The starting design is a 78-residue minibinder that lays two helices against an EthD domain-containing protein from Bacillales. All structures and binding effects described here, however plausible, are computed predictions and have not been measured.

Target: MAKLMVMYERPTNIDDFEKYYQEVHLPMVQEVPNLKNACINRVIQTQNSSEPIYLIAELEFENMEVLQNALSSTGGQKLQNDVVNLVKLLPKPPIVCITE

Starting binder: SKEEMKAEAPRIYVELMFAIYDPFADRVDEIRARARELGGTEGIKRRASELTDEAIDDHNEAMDVLNEIFERTIEAIN

The binder's first helix runs from the target's helical E65 and Q68 to its strand residues V96 and I98 and the loop around P93. The second follows the target's helical surface from Q68 to K88. Each variant is made from, and compared with, the incumbent, meaning the best design so far. Changed residues always belong to the binder.

Q: Binder P10 touches target M64, E65 and Q68, and V14 touches target I98. Do P10K and V14D make a better or a worse binder?

A: A far worse one, by prediction. K10 hydrogen-bonds to target N69, while D14 lies against Q68 and L71. Placing a carboxylate beside leucine may be costly, though neither change is tested alone.

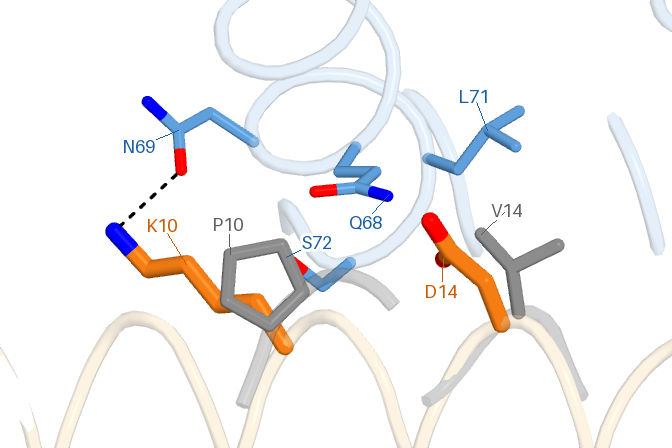
P10K and V14D near target Q68, N69 and L71, with the old binder laid onto the new pose (old side chains gray, new orange, target blue). Here and below, any dashes link polar atoms that lie close in one sampled model; a bond that most other predictions lack is treated as absent in the text.

Q: Binder F18 rests on target V96, C97 and I98, and F24 on V84 and V87. Should F18Y with F24V be avoided?

A: Yes, predicted binding drops. The pose shifts, Y18 keeps target V96 and I98, and V24 has no steady partner. Valine is probably too short to cover the hydrophobic patch that phenylalanine reaches.

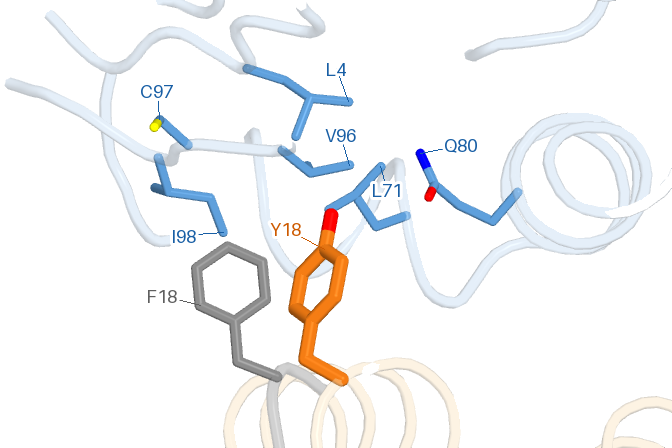
F18Y beside target V96, C97 and I98.

Q: Binder Y21 touches target V84 and V96 and hydrogen-bonds to the P94 backbone, while V28 meets P93. Is the Y21L, V28T variant an improvement?

A: No, it is a large predicted step backward, with no reliable placement of the binder. Leucine cannot supply tyrosine's hydrogen bond, and threonine brings a hydroxyl to a nonpolar contact; either could be responsible.

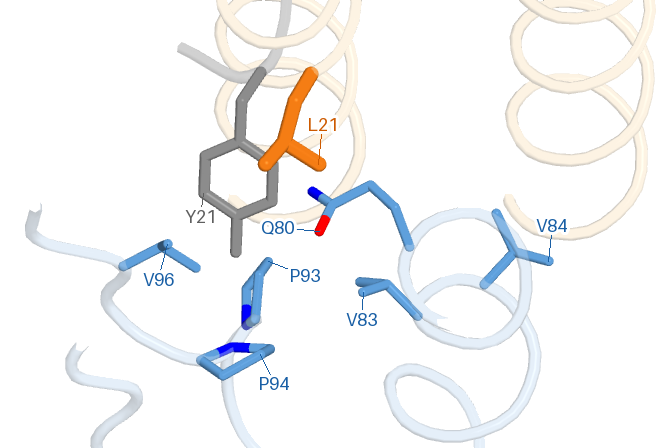
Y21L near target V84, P94 and V96.

Q: Binder R32 hydrogen-bonds to the backbone of target V87, L90 and P91, and N67 touches S72 and Q77. With R32L and N67F, would the complex be more or less stable?

A: Much less stable, as modelled, and the binding position becomes uncertain. Arginine suits exposed backbone carbonyls, which leucine's side chain cannot hydrogen-bond to. That is a plausible cause, although the bulky F67 may contribute.

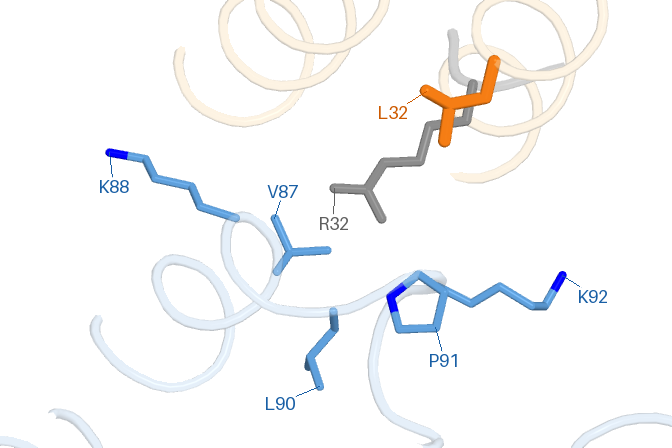
R32L, laid onto the earlier pose, near target V87, L90 and P91.

Q: Binder L16 has no steady target contact, and F70 touches target Q68. How would you characterise the impact of L16Q and F70H on the bound state?

A: It is predicted to be stabilised, and this variant becomes the incumbent. Q16 still has no steady partner, while H70 meets target S72, a polar neighbour that may suit histidine. Binder R11 and V14 now reach Q68, and P10 trades M64 and E65 for N69. The same shifts accompany F18Y with F24V, however, so they cannot by themselves explain the gain.

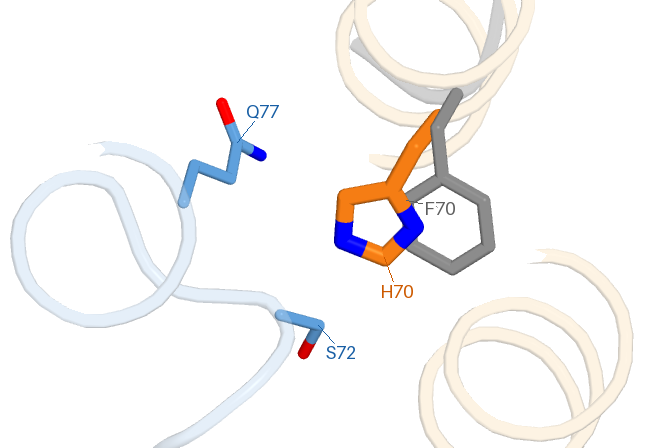
F70H near target S72 and Q77, with the old binder laid onto the new pose.

Q: Binder P10 now touches target Q68 and N69, and F18 touches V96 and I98. What happens to binding with P10N and F18S?

A: It is expected to stay put, so the incumbent remains. N10 adds hydrogen bonds to target N69 and S72, while S18 loses hold of the strand. A gain may offset a loss, or both positions may simply be tolerant.

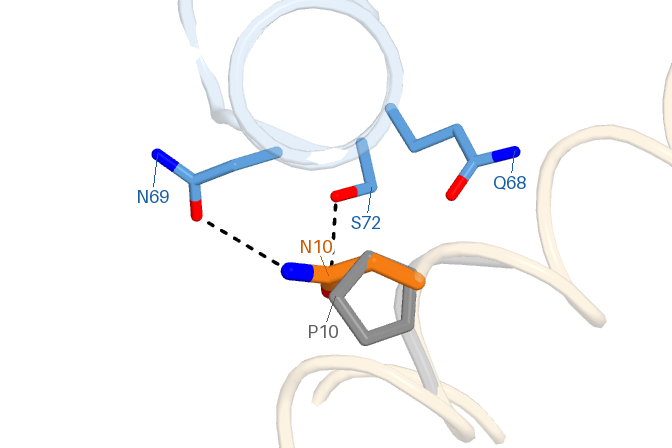
P10N beside target Q68, N69 and S72.

Q: Binder P10 lies against target Q68 and N69, and N67 against Q77. Do P10R and N67D make a better or a worse binder?

A: Neither; predicted binding stays comparable. R10 keeps both neighbours and hydrogen-bonds to target N69, and D67 still meets Q77. These uncharged polar target residues seem able to accommodate charged partners.

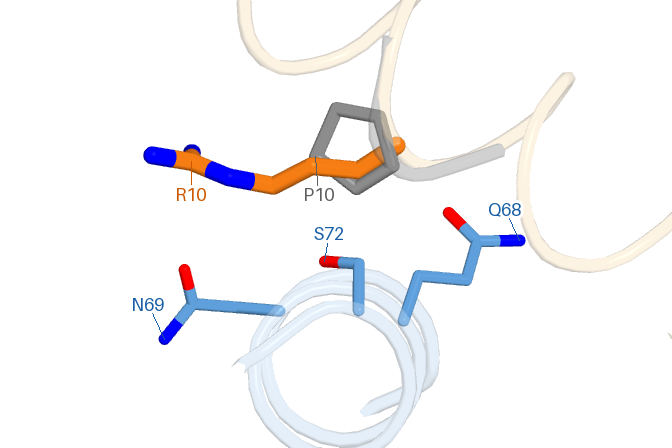
P10R beside target Q68, N69 and S72.

Q: Binder R11 touches target Q68, and N67 touches Q77. Should R11M with N67T be avoided?

A: Not necessarily; the computed effect is neutral. M11 keeps the contact with target Q68, while T67 only grazes Q77. Methionine can plausibly stand in for arginine's long aliphatic stem, suggesting that the positive charge is dispensable.

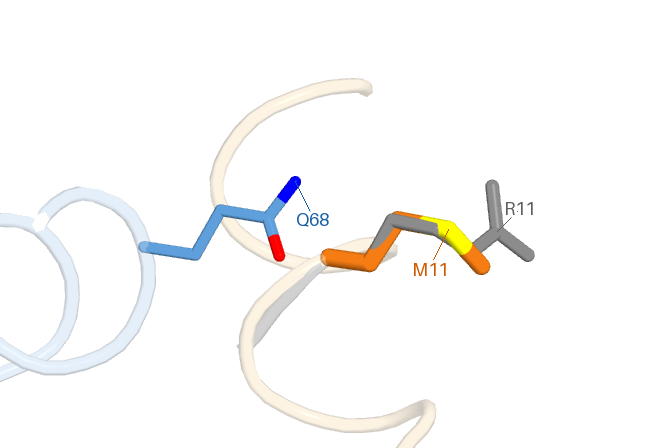
R11M beside target Q68.

Q: Binder R11 meets target Q68, and H70 meets S72. Is the R11T, H70T variant an improvement on the incumbent?

A: No, the prediction is a large step backward. T11 retains target Q68 and even hydrogen-bonds to it, but T70 has no steady contact. Losing histidine's reach to S72 is the more apparent cause, though shortening position 11 could also matter.

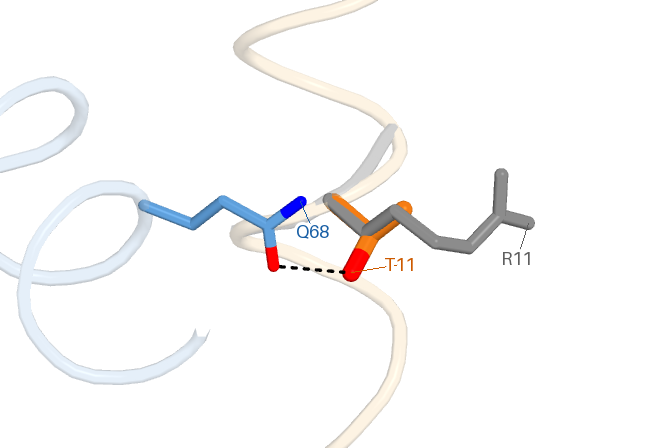
R11T beside target Q68.

Q: Binder P10 touches target Q68 and N69, and F24 covers V84 and V87. With P10H and F24N, would the complex be more or less stable?

A: Far less stable, by prediction. H10 hydrogen-bonds to target N69 and S72, much as N10 does in a neutral variant. N24 loses both valines, and binder V28 also loses V87. The likelier cause is thus the exchange of a large hydrophobic ring for a small amide.

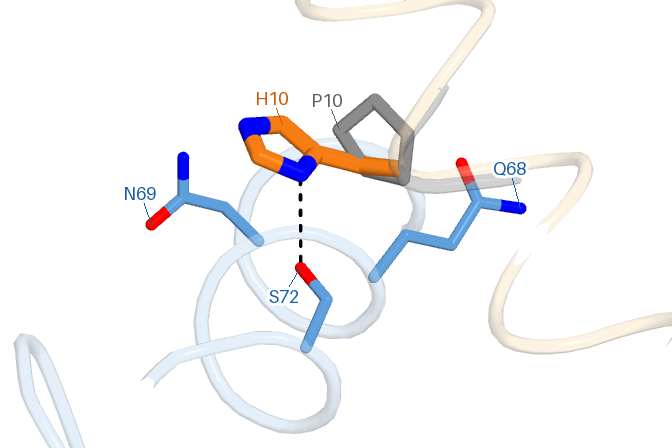
P10H beside target Q68, N69 and S72.

Q: Binder M17 touches target Q80, and N67 touches Q77. How do M17S and N67L affect the bound state?

A: As modelled, its stability is about unaltered. S17 just brushes target Q80, L67 keeps Q77, and binder M63 gains a backbone hydrogen bond with Q77. Neither changed position seems to demand its original side chain.

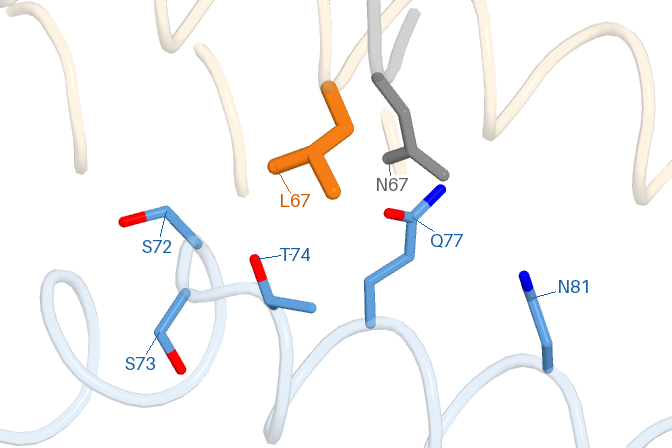
N67L near target S72, Q77 and N81.

Q: Binder Y13 lies across target L71, S72 and Q77, while M63 only skims Q80 and N81. What happens to binding with Y13T and M63Q?

A: It is predicted to fall sharply, leaving no dependable model of the complex. Threonine cannot span the surface that tyrosine covers, which makes Y13T the stronger suspect, though M63Q is not cleared.

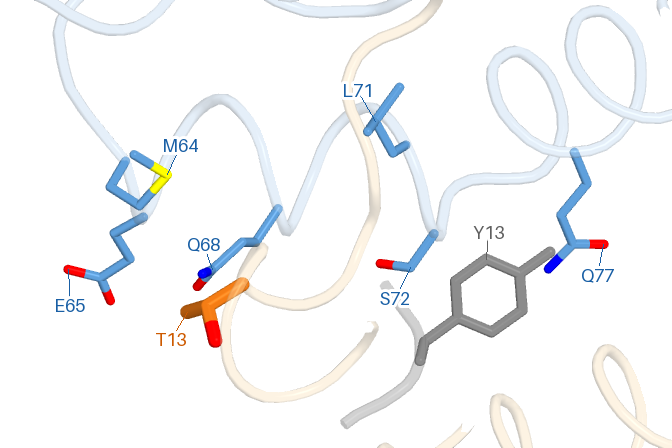
Y13T, laid onto the earlier pose, near target L71, S72 and Q77.

Q: Binder P10 touches target Q68 and N69, and H59 touches V84. Do P10D and H59Y make a better or a worse binder?

A: A better one, by prediction, and it takes over as the incumbent. D10 hydrogen-bonds to target N69 and S72. Y59 covers V83 and V84 and hydrogen-bonds to Q80, a good use of a ring tipped with a hydroxyl. Binder Y21 gains V83, while F24 gives up V84. Since N10 and H10 bond to the same partners without an overall gain, Y59 may matter more, but no variant isolates it.

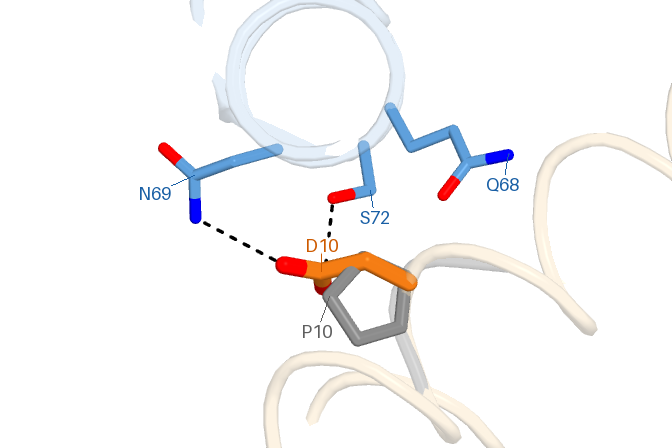
P10D beside target Q68, N69 and S72.

Q: Binder A7 touches target E65, and N60 is only in glancing contact with V84. Should A7V with N60D be avoided?

A: Not necessarily; the pair is predicted to be neutral. V7 still meets target E65, and D60 remains barely within reach of V84. Both positions probably lie too near the rim for these changes to count.

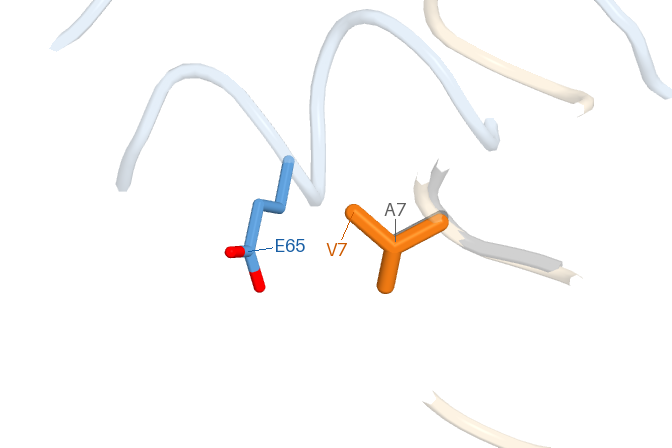
A7V beside target E65.

Q: Binder F24 rests on target V87, and A25 on P93. Is the F24I, A25T variant an improvement?

A: No, it is a computed step backward. T25 keeps target P93, but I24 loses V87, and binder Y59 slips off V83. Isoleucine is hydrophobic too, so position 24 appears to need phenylalanine's reach or shape as well.

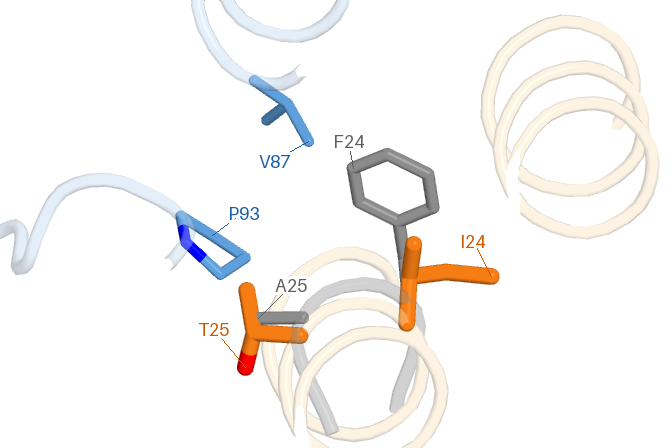
F24I and A25T near target V87 and P93.

Q: Binder M17 touches target Q80, and N60 grazes V84. With M17E and N60R, would the complex be more or less stable?

A: About equally stable, as modelled. E17 keeps target Q80 and the longer R60 settles against V84, while binder Y59 loses its hydrogen bond to Q80. That bond may be dispensable, or the added contact may compensate.

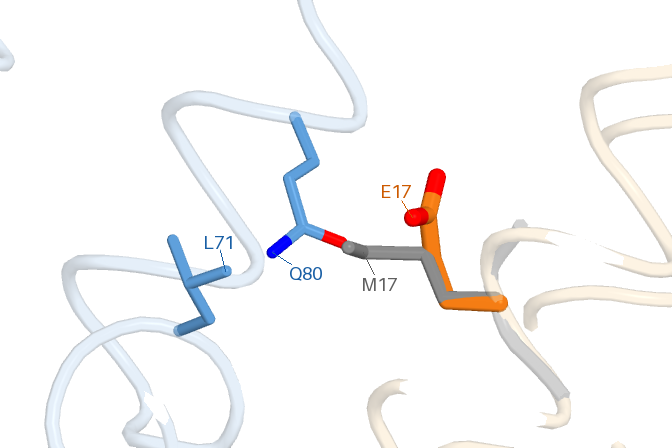
M17E near target L71 and Q80.

Q: Binder R11 meets target Q68, and F24 meets V87. How would you characterise the impact of R11K and F24Q on the bound state?

A: It is predicted to be destabilised. K11 preserves the contact with target Q68, but Q24 finds no steady partner, and binder Y21 and Y59 both lose V83. Every variant replacing F24 loses that position's contact and fares worse, which implicates the missing ring even though a second change is always present.

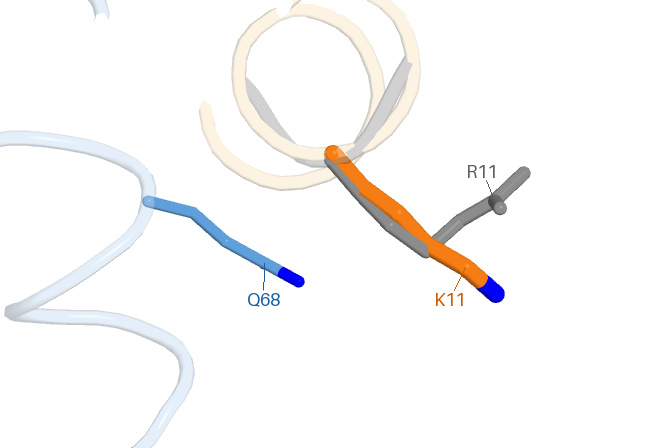
R11K beside target Q68.

Q: Binder D10 touches target Q68 and hydrogen-bonds to N69 and S72, while D29 forms a salt bridge with K92. What happens to binding with D10R and D29N?

A: It is expected to stay put, and the incumbent is retained. R10 keeps the bond to target N69 but not S72, and N29 touches K92 without a salt bridge. Neither negative charge seems essential.

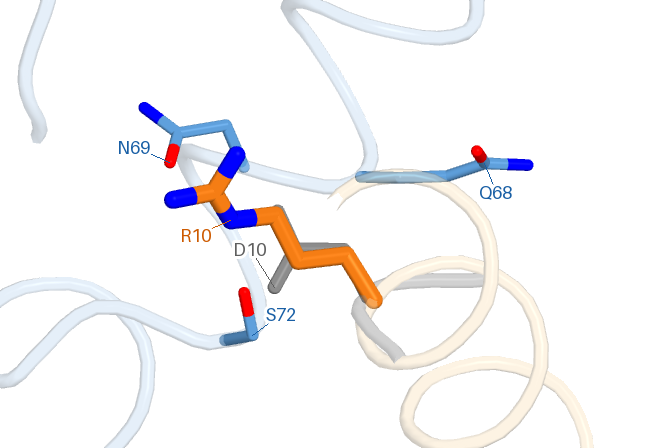
D10R beside target Q68, N69 and S72.

The best design overall carries L16Q, F70H, P10D and H59Y. It is predicted to bind far better than the start, with a confidently modelled interface.

Final binder: SKEEMKAEADRIYVEQMFAIYDPFADRVDEIRARARELGGTEGIKRRASELTDEAIDDYNEAMDVLNEIHERTIEAIN

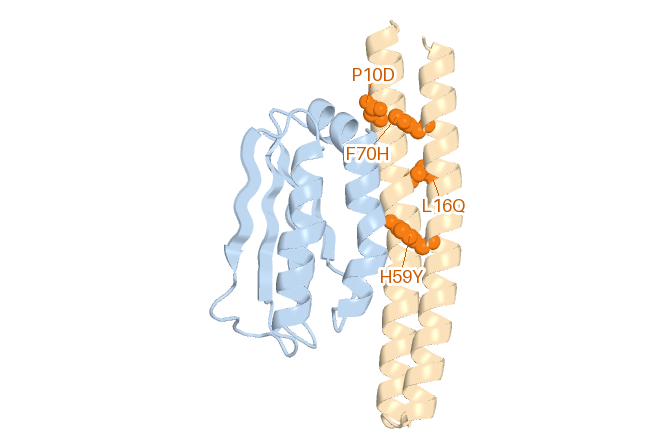
The final complex, with the target pale blue, the binder pale orange and the changed side chains as orange spheres.

For this target, the predictions favor aromatic side chains that reach its nonpolar patches. The evidence is strongest for binder F24 against target V87. Binder Y13 over target L71 and S72, Y21 at V83 and the P94 backbone, and Y59 across V83 and V84 also appear to carry the interface. Among polar contacts, the predictions favor binder R32 bonding to the backbone of target V87 and L90, and H70 beside S72. Because changes come in pairs, these assignments remain inferences.

There is more freedom at binder positions 7, 17, 18, 29, 60 and 67. Position 10 accepts polar side chains of either charge facing target N69, and position 11 accepts methionine as well as arginine against Q68. The predictions argue against shrinking the aromatic anchors or H70, replacing R32 with a hydrophobic residue, or putting an acid at position 14 beside target L71. In these variants, extra hydrogen bonds at the edge do not make up for losing an anchor.